A helical minibinder for a MazG-like protein

The target was an NTP pyrophosphohydrolase MazG-like domain-containing protein from Bacillales, or possibly one domain of it.

Target sequence: MDISSMQKYVKQFSEEKGFHVNTIHTRTLYLVTEVGELAKEILSISFNPTEEKVRLAKENIGLEMYDVLFNVLDLANRLEIELEDASRKKMEMNKDRIWYER

The site ran along a helical face with a loop at each end. The starting design, a 78-residue minibinder, laid two helices against it.

Starting sequence: SKNPYALTPEEAEALYQEHARLVAENKKIVGELSEIEFNGGHLTEAEKKKKMAAGTKQVLSNFKKLLKIVEKFALAAH

In silico complex, binder last:
Amino acid sequence: MDISSMQKYVKQFSEEKGFHVNTIHTRTLYLVTEVGELAKEILSISFNPTEEKVRLAKENIGLEMYDVLFNVLDLANRLEIELEDASRKKMEMNKDRIWYER
Amino acid sequence: SKNPYALTPEEAEALYQEHARLVAENKKIVGELSEIEFNGGHLTEAEKKKKMAAGTKQVLSNFKKLLKIVEKFALAAH
Repeated sequence: MDISSMQKYVKQFSEEKGFHVNTIHTRTLYLVTEVGELAKEILSISFNPTEEKVRLAKENIGLEMYDVLFNVLDLANRLEIELEDASRKKMEMNKDRIWYER
Repeated sequence: SKNPYALTPEEAEALYQEHARLVAENKKIVGELSEIEFNGGHLTEAEKKKKMAAGTKQVLSNFKKLLKIVEKFALAAH
């Protein structure tokens, strides 16, 4: 599933669930909460985790990553931004960019 | 040199629990703001704006606190 298809899915899902009742500001606050949740899951495995704890946390991390992505896609839809196009532009900008060398 | 930011297991657990509490509080606040948007028809626009502003402020304040907790873990890893 490409980014454009994910945006269409999220738009349809949001319409079906009535999420458009929320203001874009409330949706931005939801994004903030999901980033916090993702950070929480990362912290759960940052201090001597067992192998089982890491395995279970990775599943939760994947679900929280989707919740973050869902909210990013929703904001893009509300602002009429085509993320696939924006991504291509950013990738081109970064193509010859140098951060540091090894 | 020794890491001055090292965390004991007890300190790490306490910070993790506070981080989790802040996340839960923010989810509750945003849910309350969403409820006003869905079912707050009895409120004036001024009342909704005041509640949104107060909730937004609290969520952002809490988010700053949980980022400081993440910073402590990052510094402890060195």

On the target, Asn22, Thr23 and Thr26 formed a polar patch at one end, Leu29 through Gly36 a largely nonpolar middle, and Leu43 and Phe47 a hydrophobic far end. The structures and binding outcomes described here were all predictions, with no experimental measurements behind them. Each trial changed the baseline, meaning the best design so far.

Trial 1. Binder Ser34 was changed to Gln and Phe38 to Ile. The serine had hydrogen-bonded to target Asn22 and touched Tyr30, while the phenylalanine lay against target Gly18 and Val21. Predicted affinity was lower, and no reliable bound structure emerged. Glutamine may have been too long for the serine's place, but the two effects could not be separated.

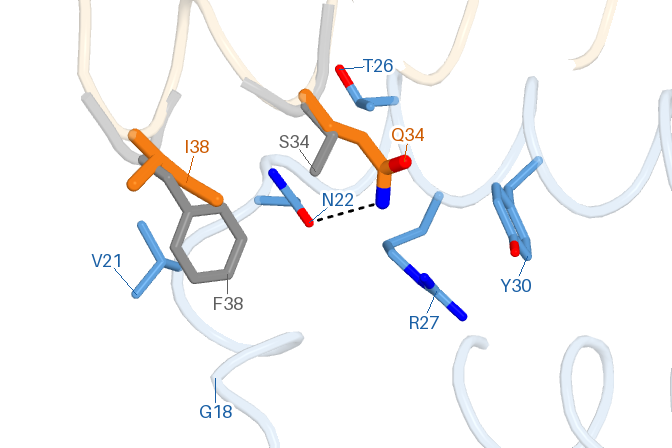
Ser34 to Gln and Phe38 to Ile near target Gly18, Val21, Asn22 and Tyr30, with old side chains gray, new ones orange and target residues blue. Only one of the repeated predictions is pictured each time, with dashes for its possible hydrogen bonds; the discussion ignores those that don't recur across predictions.

Trial 2. Val59, which rested on target Leu29 from the binder's second helix, became Gly. The variant was expected to be a weaker binder, and its position on the target was uncertain. Glycine probably cost both a hydrophobic contact and some helix stability.

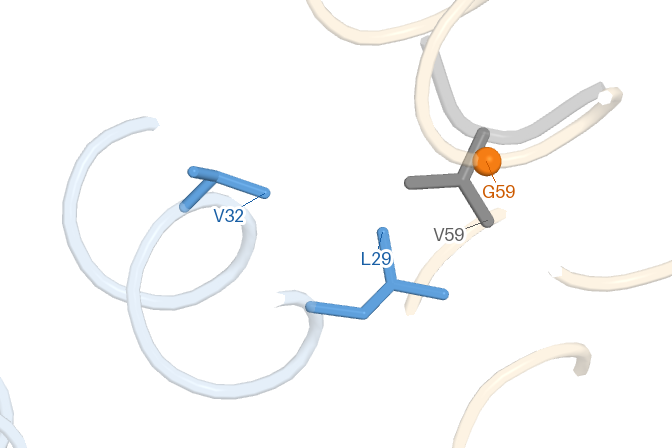
Val59 to Gly beside target Leu29 and Val32.

Trial 3. The changes were Phe63 to Tyr and Phe73 to Leu. The first ring had covered target Val32 and Val35, the second target Leu43. The pair came out behind in the prediction, without a dependable binding mode. A hydroxyl among valines, the loss of the ring at 73, or both could have been responsible.

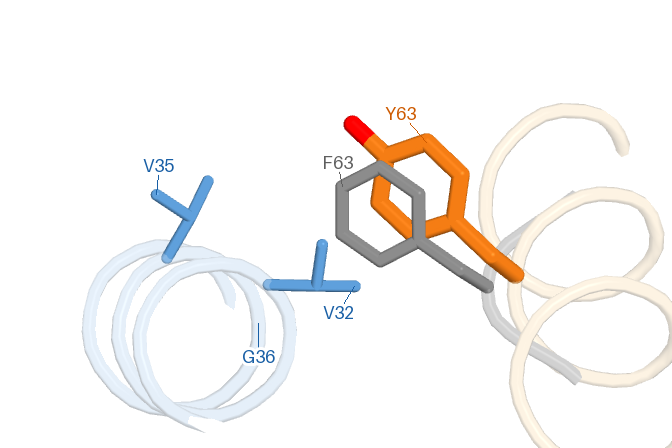
Phe63 to Tyr beside target Val32, Val35 and Gly36.

Trial 4. Ile69 to Lys was combined with Phe73 to Tyr. Both original residues met target Leu43, the isoleucine only marginally. The combination was expected to hurt, and the complex could not be modelled with confidence. Added polarity may have suited the surroundings of that leucine poorly.

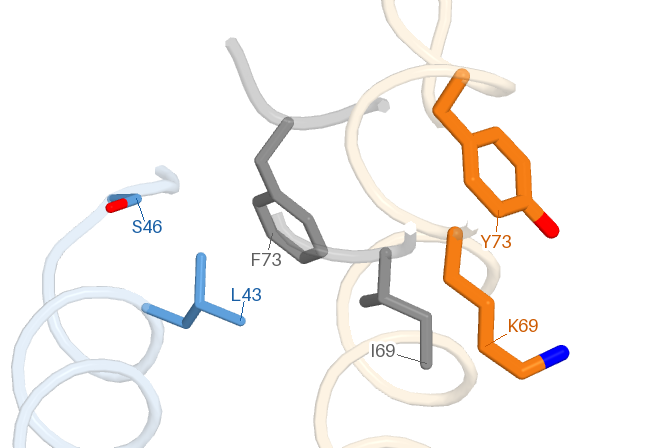
Ile69 to Lys and Phe73 to Tyr, overlaid on the baseline pose near target Leu43 and Ser46.

Trial 5. Binder Ala12, against target Phe47, became Val, and binder Leu66, grazing target Gly36, became Tyr. Predicted affinity fell. No trustworthy placement was found, so crowding by the larger side chains remained only a possibility.

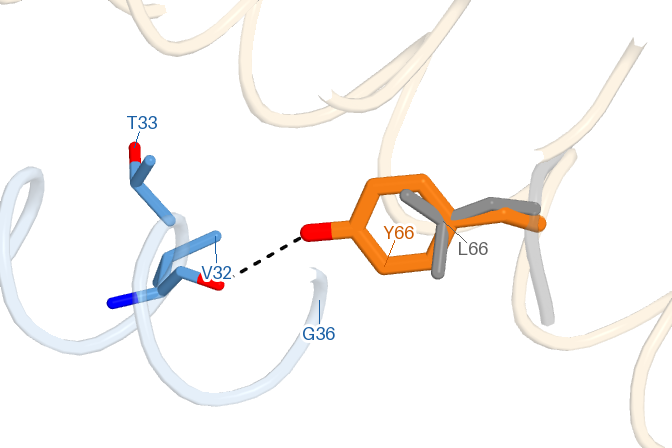
Leu66 to Tyr near target Val32, Thr33 and Gly36.

Trial 6. Ala20 to Tyr and Val30 to Leu altered the first helix. The alanine had touched target Lys40, and the valine sat among target Leu29, Tyr30 and Thr33. This design came out far behind in the prediction and had no well-defined pose. Either enlargement might have held the helix away from the target.

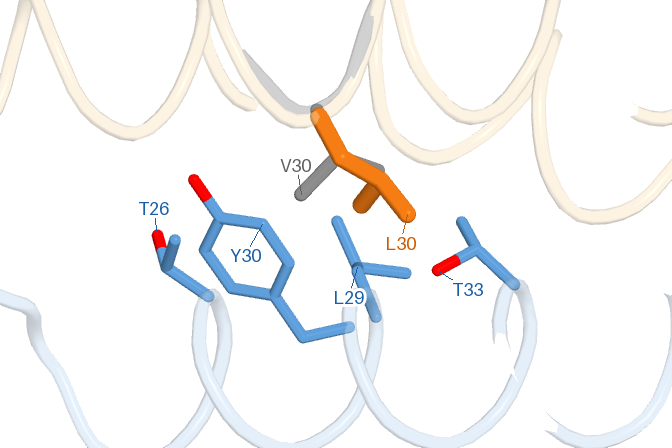
Val30 to Leu, overlaid on the baseline pose among target Leu29, Tyr30 and Thr33.

Trial 7. Binder Val30 and Val70 both became Trp. The former had contacted target Leu29, Tyr30 and Thr33, while the latter just reached target Ala39 and Leu43. A much weaker binder was expected, and its docking was unresolved. The indole rings plausibly needed more room than one or both sites offered.

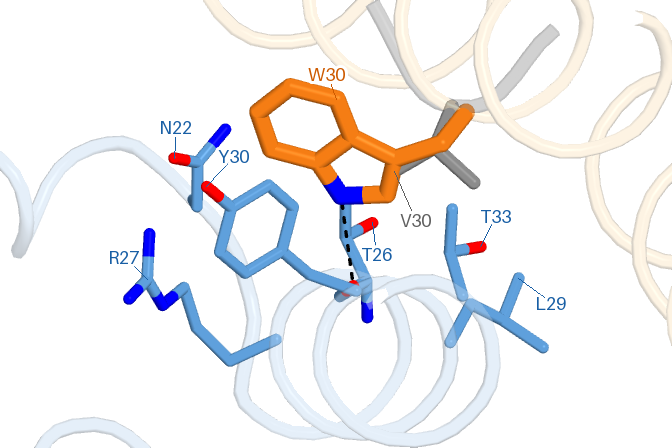
Val30 to Trp near target Thr26, Leu29, Tyr30 and Thr33.

Trial 8. Binder Thr56, which leaned on target Leu29, was changed to Ile. The change was expected to hurt. With no reliable complex to inspect, the cause was unclear, although a larger, greasier side chain evidently brought no automatic benefit beside a leucine.

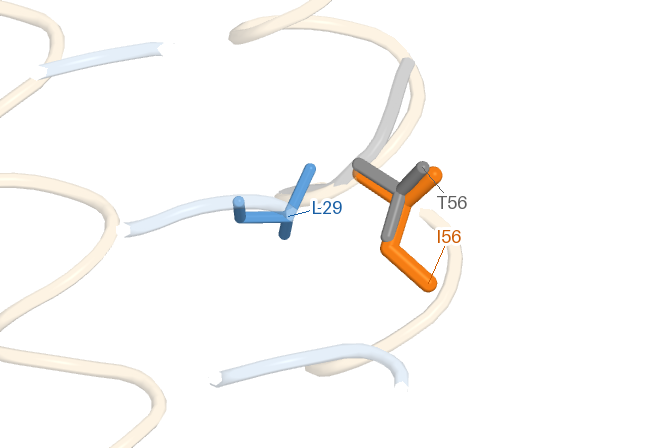
Thr56 to Ile beside target Leu29.

Trial 9. Phe38 to Leu replaced the ring lying against target Gly18 and Val21. Predicted affinity was about the same, and the starting design remained the baseline. Leucine kept only the contact with target Val21, suggesting that the phenyl ring was dispensable.

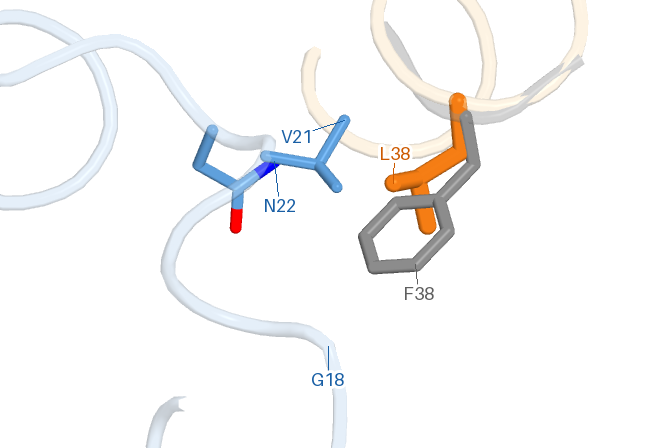
Phe38 to Leu near target Gly18, Val21 and Asn22.

Trial 10. His19 to Phe accompanied Glu37 to Asp. The histidine had hydrogen-bonded to the backbone of target Gly36 and Lys40 and contacted Ala39, Lys40 and Leu43. The glutamate had touched and hydrogen-bonded to target Asn22, Thr23 and Thr26. The variant came out level in the prediction and was not kept. Phenylalanine preserved the packing without the hydrogen bonds. Aspartate still bonded to target Asn22, Thr26 and the Thr23 backbone, but not to the Thr23 side chain. Both changes may have been tolerated, or their effects may have cancelled.

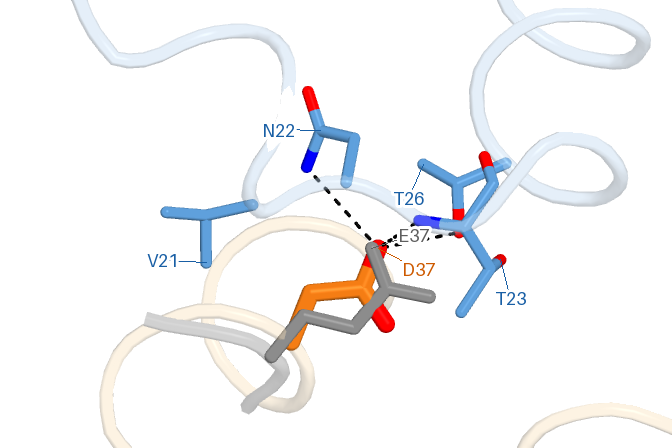
Binder Glu37 to Asp near target Asn22, Thr23 and Thr26.

Trial 11. Glu37 to Asp was paired with Phe38 to His, at the positions facing the target's polar patch and its Gly18 and Val21, respectively. The design was expected to be a stronger binder, and both changes entered the baseline. Aspartate bonded as in trial 10. Histidine stayed against target Val21 and added a hydrogen bond to the Gly18 backbone, while binder Lys27 gained contact with target Glu37. A ring able to bond to the loop was a plausible advantage, though neither change was tested alone.

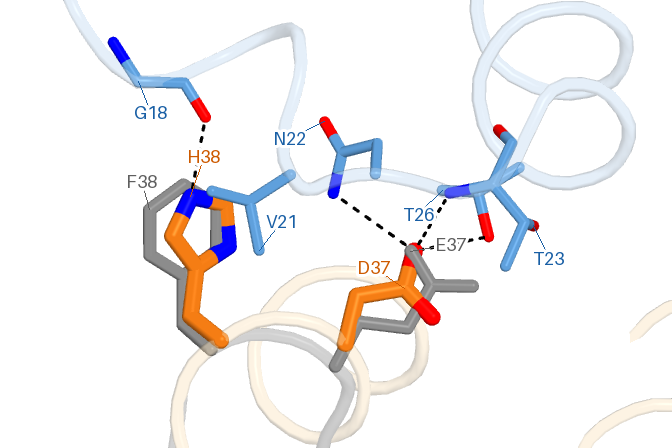
Binder Glu37 to Asp and Phe38 to His near target Gly18, Val21, Asn22, Thr23 and Thr26.

Trial 12. Leu7, a binder loop residue brushing target Phe47, became Ala, and Val23, seated on target Gly36 and Glu37, became Phe. Predicted affinity was much lower, with no convincing bound arrangement. Glycine lets a neighboring helix approach closely, so a ring opposite it may have acted as a wedge, although the loop change could also have contributed.

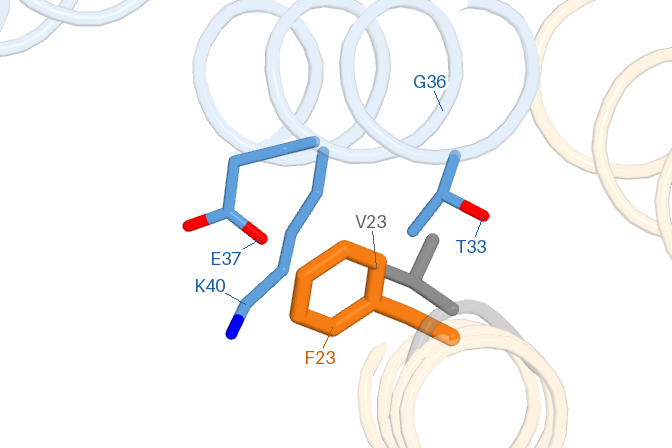
Val23 to Phe near target Thr33, Gly36, Glu37 and Lys40.

Trial 13. Phe63 to Val and Phe73 to Met replaced the ring on target Val32 and Val35 and the ring on target Leu43. The prediction put this variant far behind. Valine scarcely reached target Val32. Methionine met target Leu43 and Phe47, while binder Pro9 and Ala12 lost their hold on Phe47. Packing appeared to have suffered in both regions.

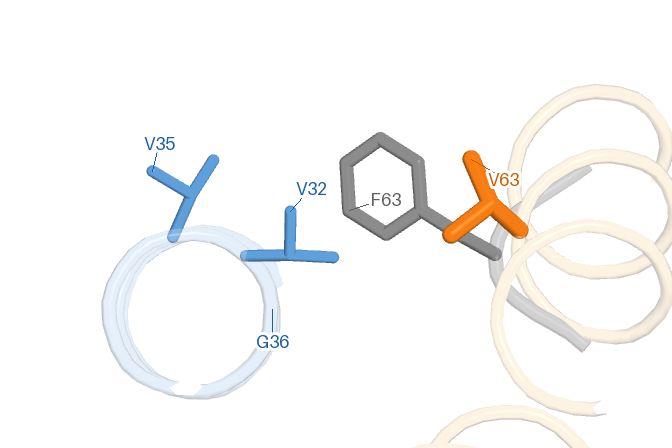
Phe63 to Val beside target Val32, Val35 and Gly36.

Trial 14. Binder Leu66, in glancing contact with target Gly36, was changed to Asn. Predicted affinity was essentially unchanged, and the baseline stood. Asparagine made no persistent contact with the target, suggesting that the leucine had contributed little.

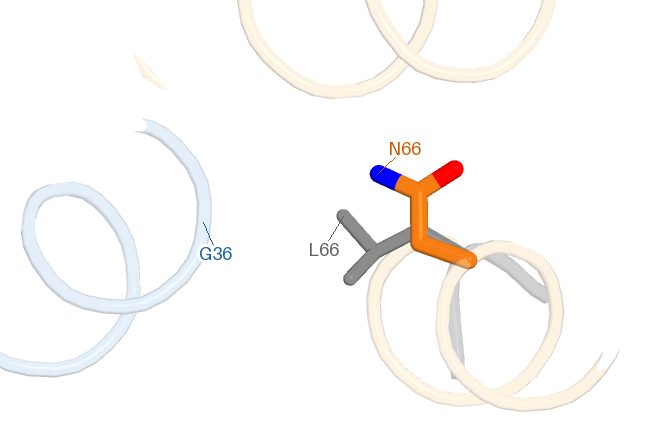
Leu66 to Asn near target Gly36.

Trial 15. The same Leu66, just within reach of target Gly36, was changed to Glu. Predicted affinity was higher, and Glu66 joined Asp37 and His38 in the baseline. Glutamate touched the glycine just as lightly, so the contacts did not explain the gain. A longer-range electrostatic effect was one possibility.

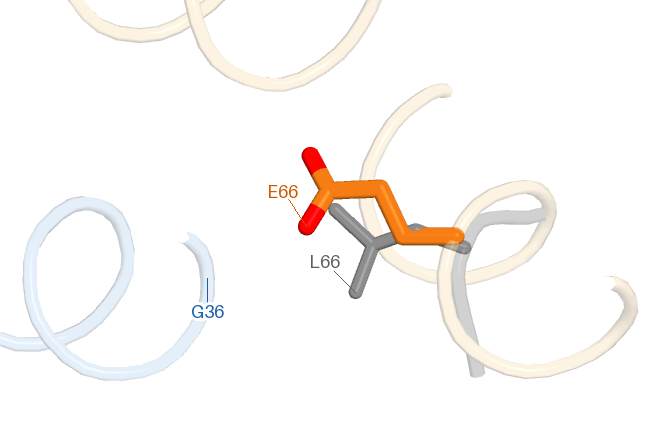
Leu66 to Glu near target Gly36.

Trial 16. Lys27 to Asp was made with Leu33 to Gln. The lysine had formed a salt bridge with target Glu37, and the leucine had skimmed target Thr26 and Leu29. Together they were expected to hurt. Glutamine kept the faint contacts, but aspartate placed a negative charge near target Glu37. Trading attraction for repulsion was the likelier cause, though it was not isolated.

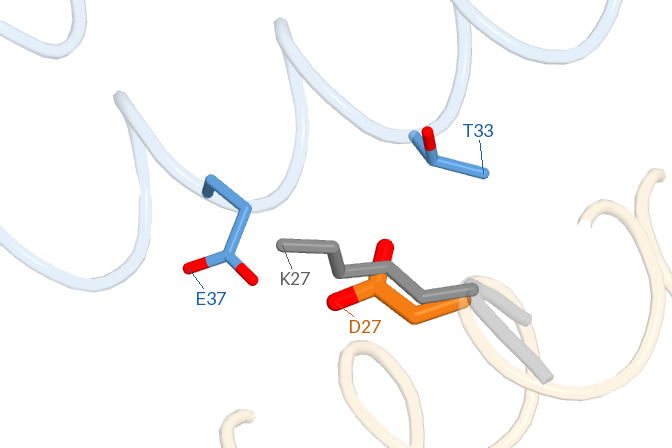
Lys27 to Asp near target Thr33 and Glu37.

Trial 17. Binder Phe73, by then resting on target Leu43 and Ser46, became Leu. The variant was expected to be a much weaker binder. Leucine contacted target Leu43 and Phe47, and binder Pro9 and Ala12 again lost contact with Phe47. The parallel with methionine in trial 13 suggested that the phenyl ring helped organize this whole end of the interface.

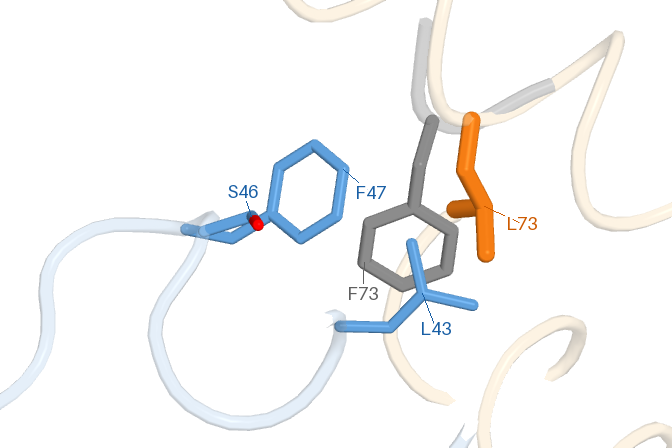
Phe73 to Leu near target Leu43, Ser46 and Phe47.

Trial 18. The changes were Val30 to Thr and Asp37 to Leu. The valine had nestled among target Leu29, Tyr30 and Thr33, and the aspartate had hydrogen-bonded to the polar patch. Predicted affinity dropped sharply, and the binder could not be placed reliably. Leucine could not supply those side-chain bonds, and threonine brought a hydroxyl to a largely nonpolar contact, so either might have been costly.

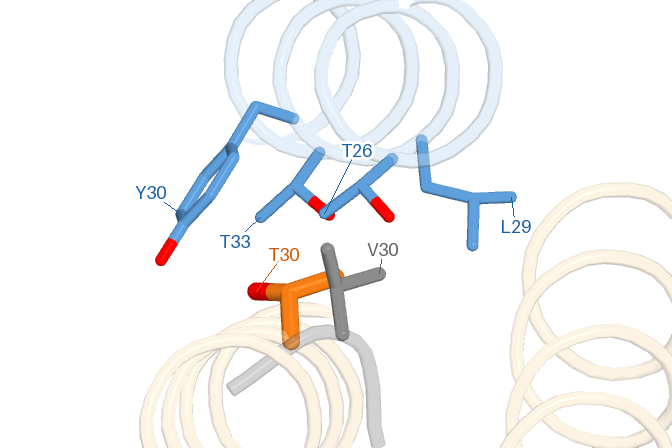
Val30 to Thr among target Leu29, Tyr30 and Thr33.

Trial 19. Binder Ser34, hydrogen-bonded to target Asn22 and touching Tyr30, was changed to Leu. It came out far behind in the prediction. Yet leucine contacted target Asn22, Thr26 and Tyr30, and both its backbone and binder His38 hydrogen-bonded to Asn22. These contacts did not account for the loss. A need for a small side chain would fit both this result and trial 1.

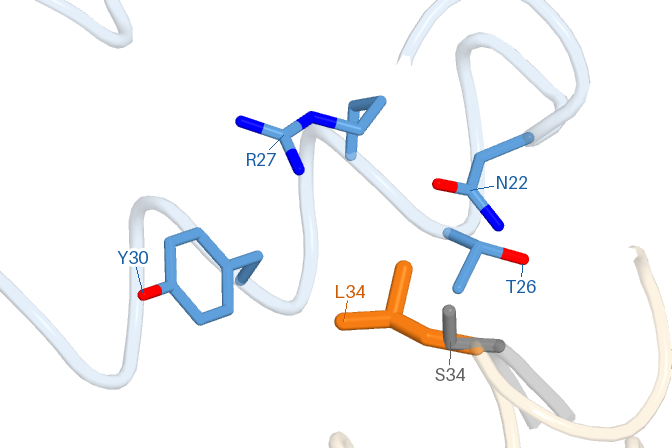
Ser34 to Leu near target Asn22, Thr26 and Tyr30.

The best design was that of trial 15, carrying Glu37 to Asp, Phe38 to His and Leu66 to Glu. It came out far ahead of the start in the prediction, with a confidently modelled interface.

Final sequence: SKNPYALTPEEAEALYQEHARLVAENKKIVGELSEIDHNGGHLTEAEKKKKMAAGTKQVLSNFKKELKIVEKFALAAH

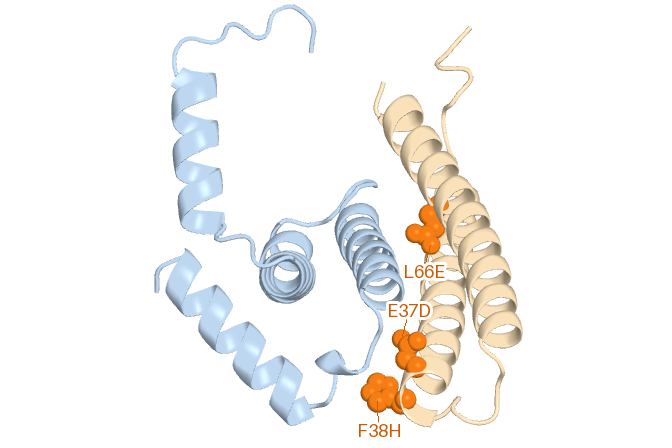
The final complex, with the target pale blue, the binder pale orange and the changed side chains as orange spheres.

At the target's polar end, the predictions favored hydrogen-bonding side chains on the binder: a small Ser34 for target Asn22, Asp37 for target Asn22, Thr23 and Thr26, and with it His38 for the target's Gly18 backbone. Across the middle they favored compact binder residues, with Val23 opposite target Gly36 and Val30, Thr56 and Val59 around target Leu29. Binder Phe63 covered target Val32 and Val35, although it was never changed alone.

At the far end, the preferred arrangement had binder Phe73 on target Leu43, accompanied by binder Tyr16 and His19, with Pro9 and Ala12 against target Phe47. The favored charges were a positive binder Lys27 opposite target Glu37 and a negative binder Glu66 at the margin. The predictions went against glycine at binder position 59, isoleucine at 56 and leucine at 34 or 73. On the less certain evidence of paired changes, they also discouraged extra bulk at 20, 23 or 30, an acid at 27 and a nonpolar side chain at 37.